# Designing a minibinder against N-alpha-acetyltransferase 40

The target was N-alpha-acetyltransferase 40 from Sordariomycetes.

Target sequence: MSLIRPTCMSDGDLEACYILVEETSGEDYRTSSLGWHPATKKKEMRSPDLRYILVKDSKDHIKGFTSFMPTFENHGPVVYCYEIHLKPELQGTGLGKKLMGYFTDVAENIPSVEKAMLTCFVSNKSALKFYEKLGFAKDDYSPRERKLRGGKVVIPDYVILSRQTTSKRVEASRAHEPGLR

Starting binder: MEEDLEDWESHLKEPEIEFYLNVEGKELRFQLYRDGNEVLIRVFGMPGYLILIRPFLYEEIEKKKSLEVAGYKFSKENLEKLKEKVQEVKDRQ

Computed backbone of the complex, before any changes:
């Protein structure tokens, strides 16, 4: 598998990826505060910052993909997973873990990058468990519950998950262990 | 997998300016990067959801009379605020 720029993907492959996003997550988008905006989504998917890893069958049909991009989050550089999707027949086969592994490997291989990050809809319980098993946890800057006037509590419909890079985790541990001699 | 990530360097750095605007009830996050005689504008609807990434010539954004991003139509006040922030980036040259 290789990293592919959107400019190097055929229009057919990009369209197949878009259809897969709608197939697997369209309902989550439409019921979320983000909404589902096809023209905008297709434009986002062509962003030059994105890198794609594609899963194709023997007939060259898209069966899954992940895409990710550089972001600067809360004063630190990160690699952000924008989308990760598999056709239902490929779910539960370990391929999702493999795709996430490539994404996290990219984050580990860029010295300045401090975290691998992603956004997950709270309603997607299976995805939350999947990311947790891969070492992701709620990021410190994930949205929190908000108390409105009159005592009503607003609970976010998404969580931000992150995993520190290995070098950043080691650096943080040493900074908090005075007296190790 | 490694070699073609050099164009990521500018976006793995702190933006020149980061700010927020409330547009039609949605808080949008803006990151502005200087790129010669252009400003690169990244707009997020929520973390990791980049709803606009586009360079503008400074003159181009200055002359804009309306702007819509992902279906969010900017008020005149919000557009003027964006232009002020773009001018700040320009003035730091």
């Amino acid at each position: 598998m290789s990293l592919i720029r959107p400019t190097c993907m055929s229009d057919g492959d990009l369209e197949a990826c878009y259809i897969l996003v709608e197939e697997t997550s369209g309902e989550d988008y439409r019921t979320s505060s983000l909404g589902w905006h096809p023209a905008t989504k297709k434009k986002e998917m062509r962003s030059p910052d994105l890198r794609y890893i594609l899963v194709k069958d023997s007939k060259d049909h898209i069966k899954g993909f992940t895409s990710f991009m550089p972001t600067f989050e809360n004063h630190g550089p990160v690699v952000y997973c924008y989308e990760i999707h598999l056709k239902p027949e490929l779910q539960g086969t370990g391929l999702g873990k493999k795709l996430m592994g490539y994404f996290t490997d990219v984050a580990e291989n860029i010295p300045s990058v401090e975290k691998a990050m992603l956004t997950c809809f709270v309603s997607n319980k299976s995805a939350l468990k999947f990311y947790e098993k891969l070492g992701f946890a709620k990021d410190d800057y994930s949205p929190r519950e908000r108390k409105l006037r009159g005592g009503k509590v607003v609970i976010p419909d998404y969580v931000i998950l992150s995993r520190q890079t290995t070098s950043k985790r080691v650096e943080a541990s040493r900074a908090h262990e005075p007296g190790l001699r | 997998m490694e070699e073609d990530l050099e164009d990521w360097e500018s976006h793995l750095k702190e933006p020149e300016i980061e700010f927020y605007l409330n547009v039609e009830g949605k808080e949008l996050r803006f990151q502005l990067y200087r790129d010669g005689n252009e400003v690169l504008i990244r707009v997020f609807g929520m973390p990791g959801y980049l709803i606009l990434i586009r360079p503008f010539l400074y003159e181009e954004i200055e002359k804009k009379k309306s702007l819509e991003v992902a279906g969010y139509k900017f008020s005149k006040e919000n557009l003027e605020k964006l232009k002020e922030k773009v001018q700040e980036v320009k003035d730091r040259q």

All structures and effects on binding described here came from computational prediction, and none was measured in a laboratory.

## The first helix, the loops and the strands

In step 1, the binder carrying p.Met46Val was predicted to bind about as well as the starting design, which remained the baseline. Valine, in the third strand, kept methionine's packing against target Leu34 and Tyr158, suggesting that a smaller hydrophobic side chain sufficed.

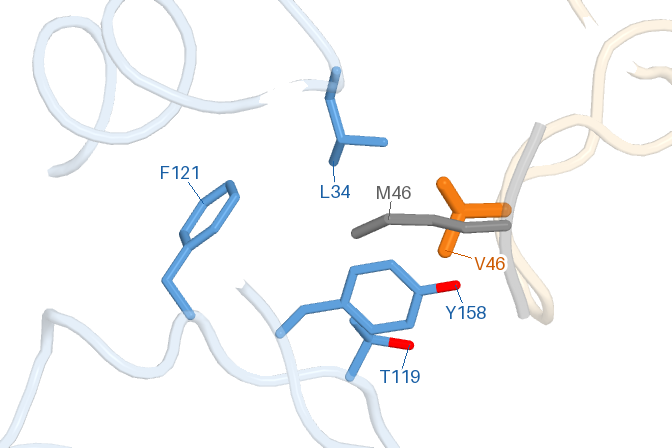
The p.Met46Val change near target Leu34, Thr119, Phe121 and Tyr158, with the old side chain gray, the new one orange and target residues blue. Only one of the repeated predictions is pictured each time, with dashes for its possible hydrogen bonds; the discussion ignores those that don't recur across predictions.

Step 2 paired p.His11Leu in the first helix with p.Leu12Thr in the adjoining loop. Predicted affinity worsened. Binder Leu11 still touched target Pro70 but could not replace histidine's hydrogen bond to Asp49. Binder Thr12, smaller and more polar than leucine, exchanged target Val113 for Thr71. Neither change could be blamed alone.

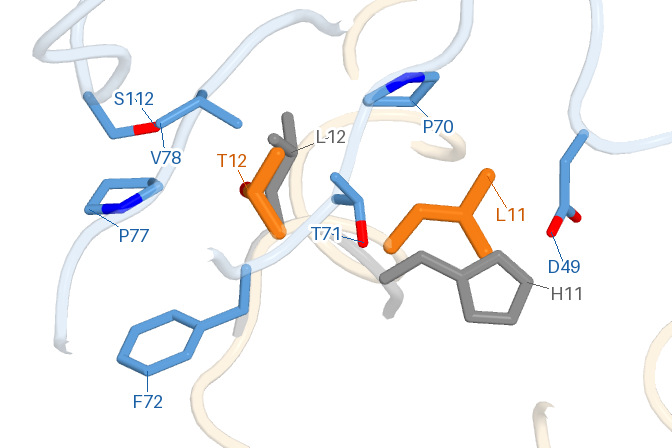
The p.His11Leu and p.Leu12Thr changes near target Asp49, Pro70, Thr71 and Pro77.

With p.Leu5Pro and p.Arg29Pro in step 3, the modelled interaction was severely undermined, and the binder could not be placed reliably. Binder Leu5 had only grazed the target, whereas Arg29 had formed a salt bridge with target Glu73. Proline lacks a backbone amide hydrogen and may have disrupted the first helix, the second strand or both.

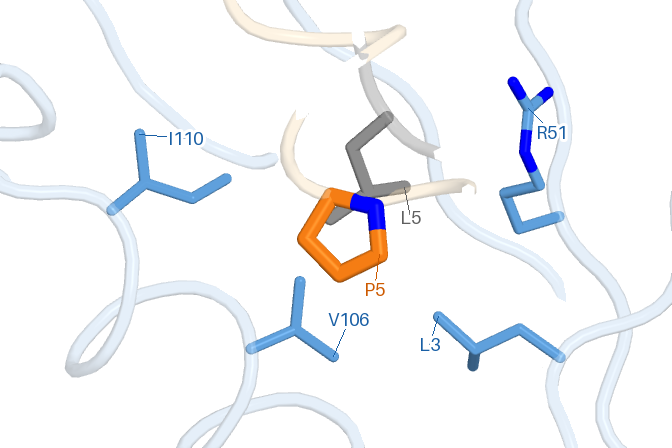
The p.Leu5Pro change near target Leu3, Arg51, Val106 and Ile110, with the variant laid onto the earlier pose.

Step 4's binder, carrying p.Ala70Met, matched the baseline in predicted binding. This loop position rested against target Thr40 before and after, so the longer side chain found no new partner.

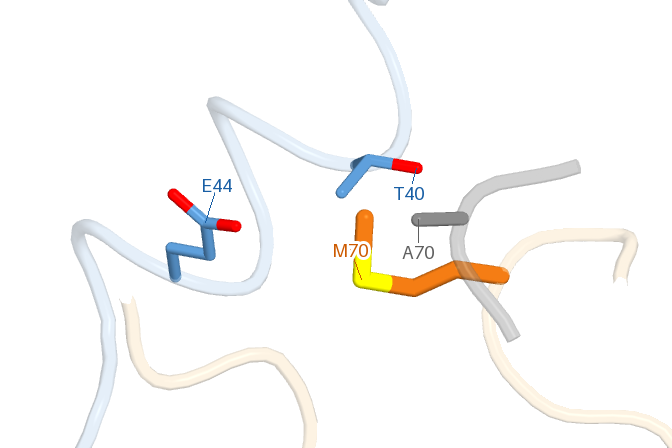
The p.Ala70Met change beside target Thr40 and Glu44.

Step 5 introduced p.Lys13Phe in a loop and p.Tyr33Phe in the second strand. Computed affinity fell. Both original residues had only brushed target Phe72, and neither replacement gained a firm contact. Elsewhere, binder Asp4 lost its salt bridge to target Arg5, and binder His11 its hydrogen bond to target Asp49. The local contacts did not explain the decline.

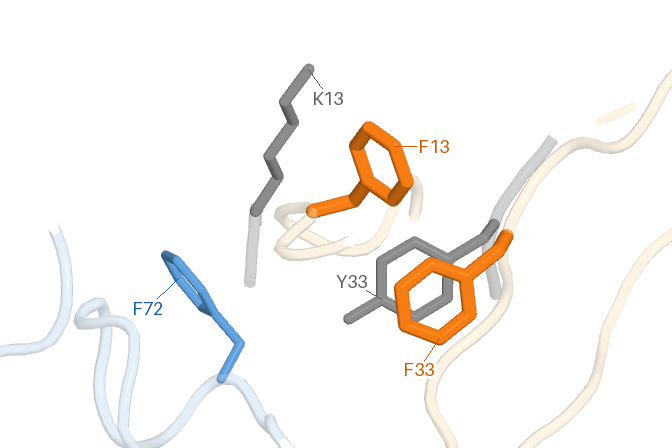
The p.Lys13Phe and p.Tyr33Phe changes with target Phe72.

Because of p.Glu14Trp in step 6, the predicted interaction was greatly weakened. The binder's loop glutamate had lain against target Phe72, but with tryptophan no dependable binding arrangement emerged. The bulky ring may not have fitted there.

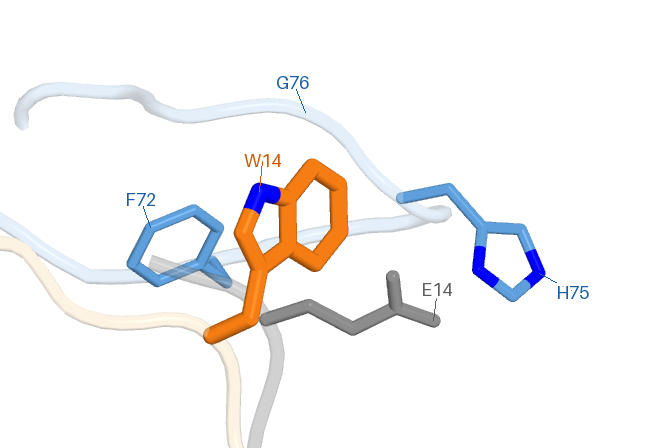
The p.Glu14Trp change near target Phe72, His75 and Gly76.

In step 7, the binder with p.His11Glu and p.Tyr49Pro was predicted to bind less well than the baseline. Binder Glu11 lost the hydrogen bond to target Asp49, itself acidic. In the fourth strand, proline gave up tyrosine's contacts with target Tyr29, Leu34 and Thr119 for a patch including Glu44 and Met69. Either the added charge or the lost reach could have mattered.

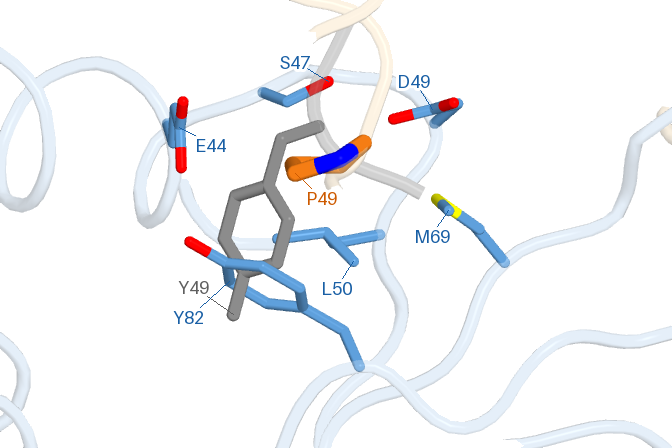
The p.Tyr49Pro change near target Glu44, Ser47, Met69 and Tyr82, with the old binder laid onto the new pose.

Step 8 placed p.Asp7Lys in the first helix. Predicted affinity dropped. Aspartate had formed salt bridges with target Arg5 and Arg51, whereas lysine put a positive charge beside Arg5, probably turning attraction into repulsion. Neighbouring binder Trp8 also lost some packing and its hydrogen bond to the backbone of target Asp49.

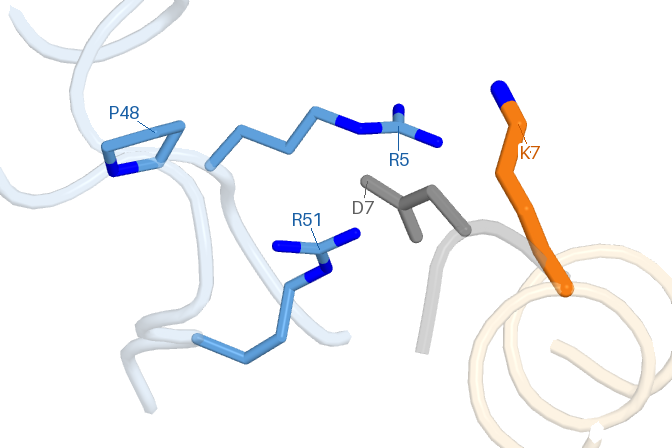
The p.Asp7Lys change near target Arg5, Pro48 and Arg51.

After p.Phe44Leu and p.Ile51Thr in step 9, the modelled interaction was essentially undisturbed. These strand positions had only skimmed target Thr71 and Glu44, respectively, and gained nothing firmer, so there was apparently little to lose.

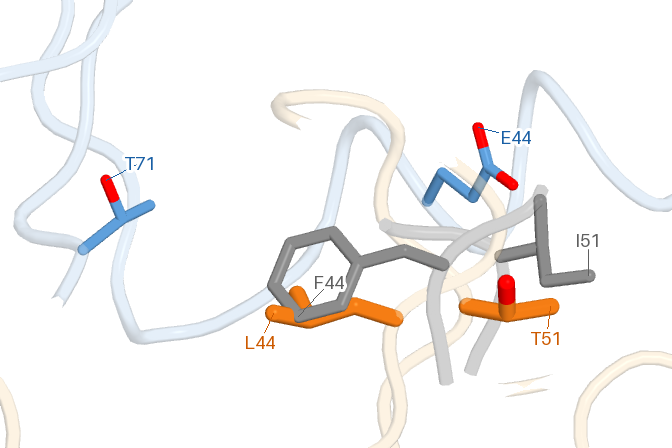
The p.Phe44Leu and p.Ile51Thr changes with target Glu44 and Thr71.

Step 10's binder, carrying p.Leu12Gly and p.Arg42Ile, fell far below the baseline in predicted binding, and its position became uncertain. Binder Leu12 had nestled against target Pro70, Pro77 and Val113. Binder Arg42, in the third strand, had made a salt bridge to target Asp49 and a hydrogen bond to the Pro70 backbone. Glycine offered no side chain for packing and isoleucine no charge, so both losses plausibly contributed.

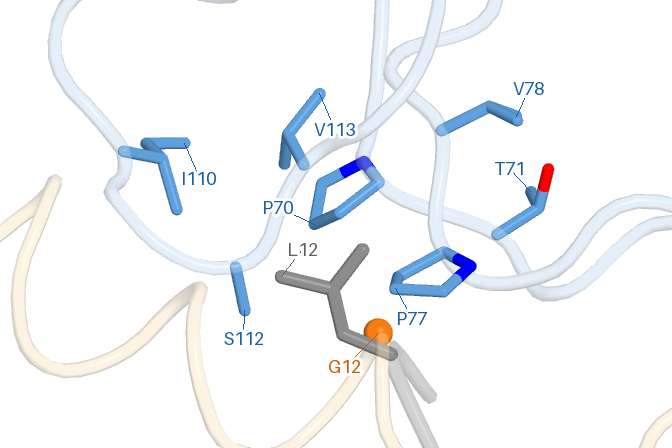
The p.Leu12Gly change near target Pro70, Pro77, Ile110 and Val113.

## The fourth strand and its surroundings

Step 11 combined p.Tyr49Arg with p.Leu50Phe. Computed affinity was roughly maintained. Binder Arg49 kept the hydrogen bond to target Tyr29 and gained a salt bridge with Glu83, but approached the positive Lys41. Binder Phe50 extended leucine's packing on target Met69 to target Glu44, Ser47 and Leu50. These gains may have offset the repulsion and the lost tyrosine packing.

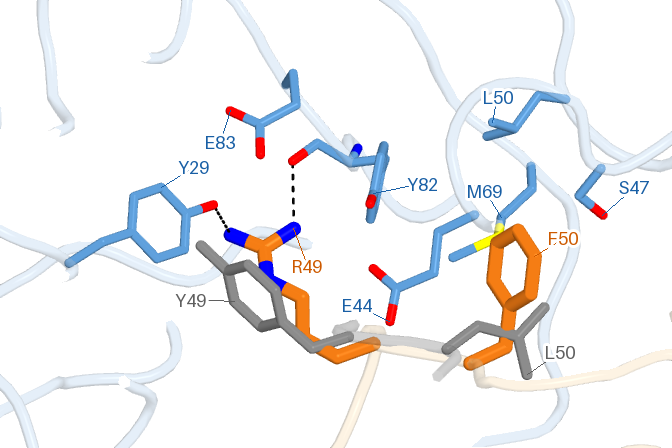
The p.Tyr49Arg and p.Leu50Phe changes near target Tyr29, Glu44, Met69, Tyr82 and Glu83.

With p.Ile53Leu in step 12, the predicted interaction was little altered. Packing moved from target Ser47 to Pro48 and Asp49, apparently an even trade between similar hydrophobic side chains.

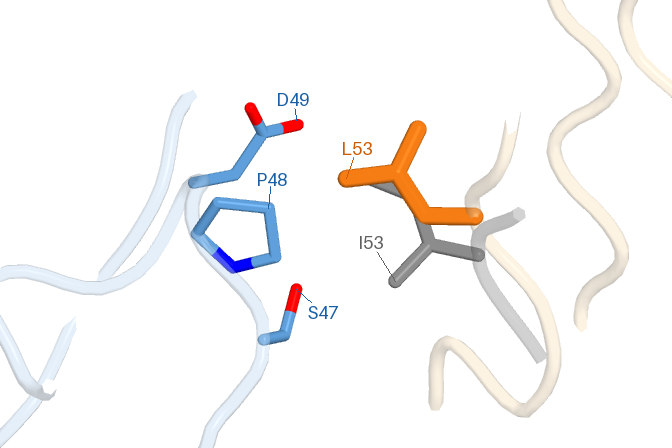
The p.Ile53Leu change beside target Ser47, Pro48 and Asp49.

In step 13, the binder bearing p.Ala70Leu was expected to bind about as well as the baseline, which was still the starting design. Leucine reached target His37 as well as Thr40. Meanwhile binder Tyr49 lost its hydrogen bond to target Tyr29 and its contact with Tyr82, perhaps cancelling any benefit.

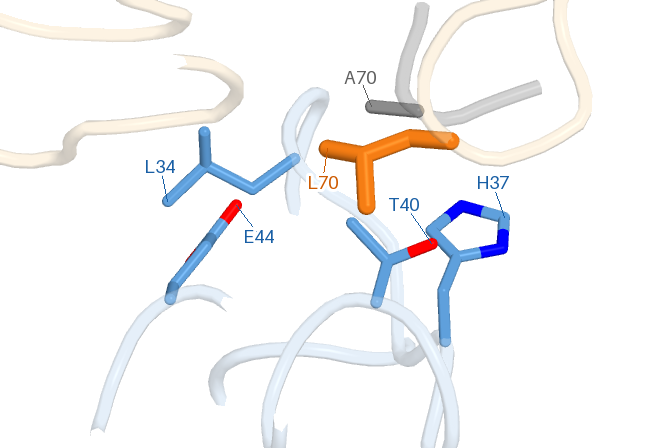
The p.Ala70Leu change near target Leu34, His37, Thr40 and Glu44.

Step 14 introduced p.Gly45Phe in the third strand and p.Leu52Glu in the fourth. Predicted affinity improved, and this design became the baseline. Neither position had touched the target consistently before. Now binder Phe45 lay against the hydrophobic target Leu34, and binder Glu52 formed a salt bridge with target Lys43. Either or both could have produced the gain, which came despite some lost packing at binder Tyr49.

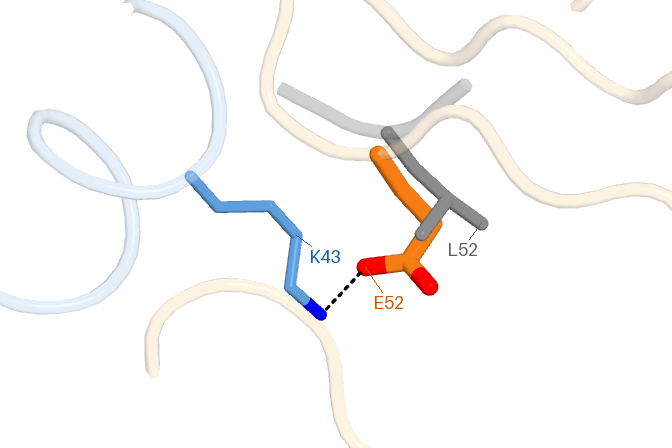
The p.Leu52Glu change beside target Lys43.

Owing to p.Ile53Glu in step 15, the modelled interaction was reinforced, and the change was carried forward. Isoleucine had by then made only glancing contact, whereas glutamate hydrogen-bonded to target Ser47. A polar partner seemed to suit that serine, despite the nearby negative charge of target Asp49. Contacts also shifted elsewhere: binder Glu9 and Leu12 gained packing, while His11, Gln31 and Arg42 lost hydrogen bonds.

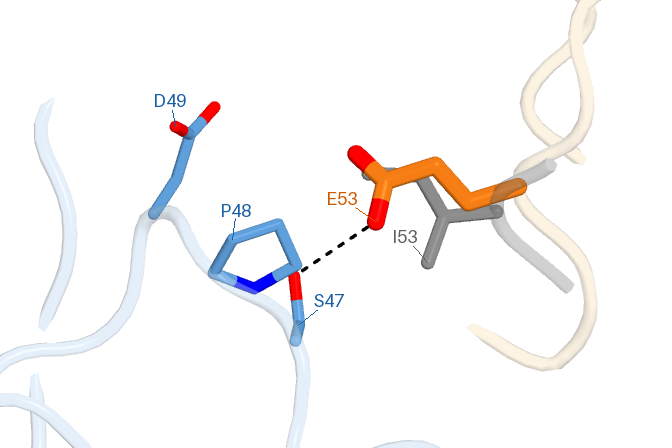
The p.Ile53Glu change beside target Ser47, Pro48 and Asp49.

Step 16's binder, with p.Tyr49Asn and p.Leu50Thr, underperformed this baseline in predicted binding and was set aside. Binder Tyr49 had packed against target Tyr29, Leu34 and Lys41, and binder Leu50 had held target Glu44 through packing and a backbone hydrogen bond. The smaller polar replacements scarcely reached the target, which probably explained the loss.

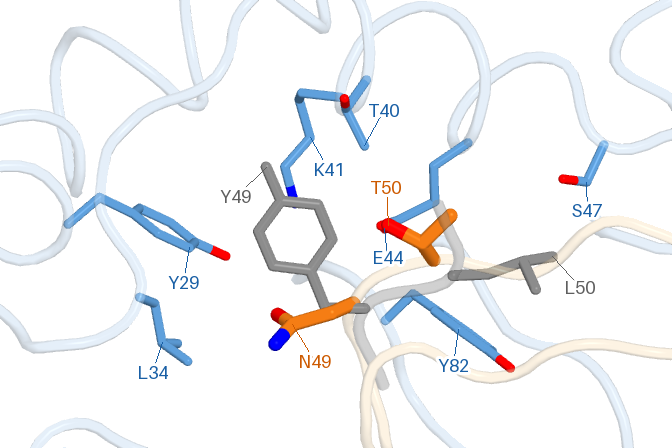
The p.Tyr49Asn and p.Leu50Thr changes near target Tyr29, Leu34, Lys41, Glu44 and Tyr82.

## The patches around target Phe72 and Leu34

Step 17 combined p.His11Leu with p.Gln31Arg. Computed affinity rose, and both changes entered the baseline. Binder His11 had no lasting contact at this stage, whereas leucine packed against target Pro70. In the second strand, glutamine had only brushed target Phe72, but arginine hydrogen-bonded to that residue's backbone and to target Thr71, and formed a salt bridge with Glu73. Arginine looked the likelier contributor, although it was never tested alone.

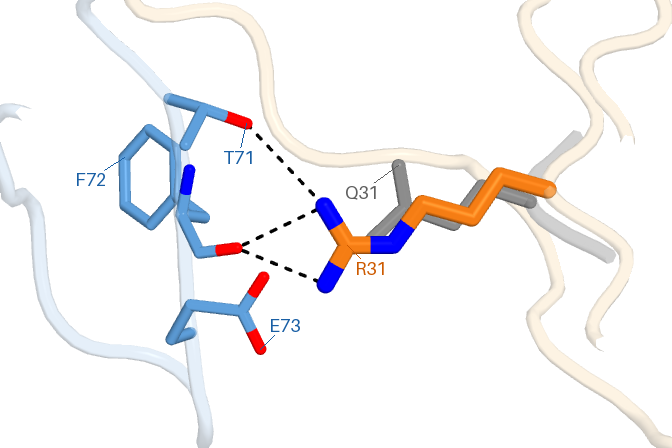
The p.Gln31Arg change beside target Thr71, Phe72 and Glu73.

With p.Met46Gln and p.Tyr49Pro in step 18, the predicted interaction was weakened, and the baseline stood. Methionine had packed against target Leu34, Thr119, Phe121 and Tyr158, while the more polar glutamine held no stable contact. Proline again left target Tyr29 and Leu34 for the patch around Met69, and the binder shifted on the target. Lost hydrophobic packing at either position was a plausible cause.

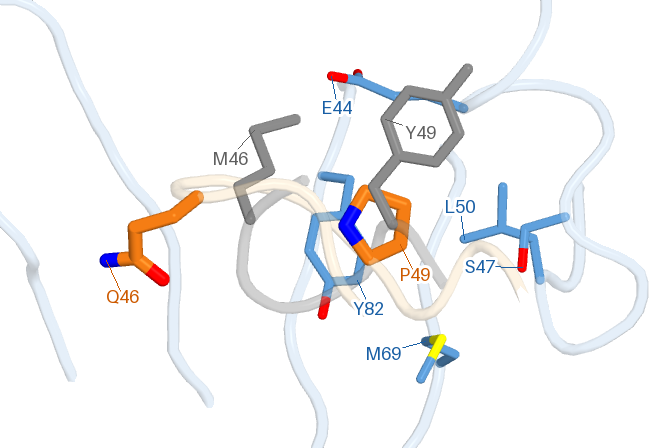
The p.Met46Gln and p.Tyr49Pro changes with target Glu44, Ser47, Met69 and Tyr82, the old binder laid onto the new pose.

## The whole interface

The best design came from step 17 and was predicted to bind far better than the start. It carried p.His11Leu, p.Gln31Arg, p.Gly45Phe, p.Leu52Glu and p.Ile53Glu, and its interface was modelled with confidence.

Final binder: MEEDLEDWESLLKEPEIEFYLNVEGKELRFRLYRDGNEVLIRVFFMPGYLIEERPFLYEEIEKKKSLEVAGYKFSKENLEKLKEKVQEVKDRQ

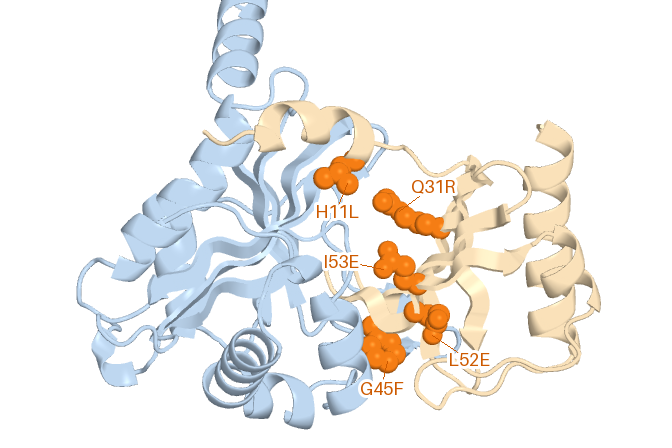
The final complex, with the target pale blue, the binder pale orange and side chains that differ from the start as orange spheres.

The predictions favored a binder that covered two largely hydrophobic patches. Binder Trp8, Leu11 and Leu12 supplied aromatic and aliphatic side chains around target Pro70. Binder Phe45, Met46 and Tyr49 gathered around target Leu34, with binder Pro47 against target Tyr80 and Ile160. Position 46 tolerated valine, and position 49 appeared to need a long side chain able to reach target Tyr29, since arginine was tolerated alongside p.Leu50Phe.

Around these patches, the predictions favored complementary polar groups: binder arginines at 29 and 31 for target Glu73 and at 42 for target Asp49, and binder glutamates at 52 for target Lys43 and at 53 for target Ser47. Extra bulk at binder position 70 brought no predicted benefit. The models disfavored lysine at binder position 7 and, strongly, tryptophan at 14. On the less certain evidence of paired changes, they also argued against proline in the helix or strands, shrinking binder Leu12 or Tyr49, removing the charge at 42, and making positions 46 or 50 polar.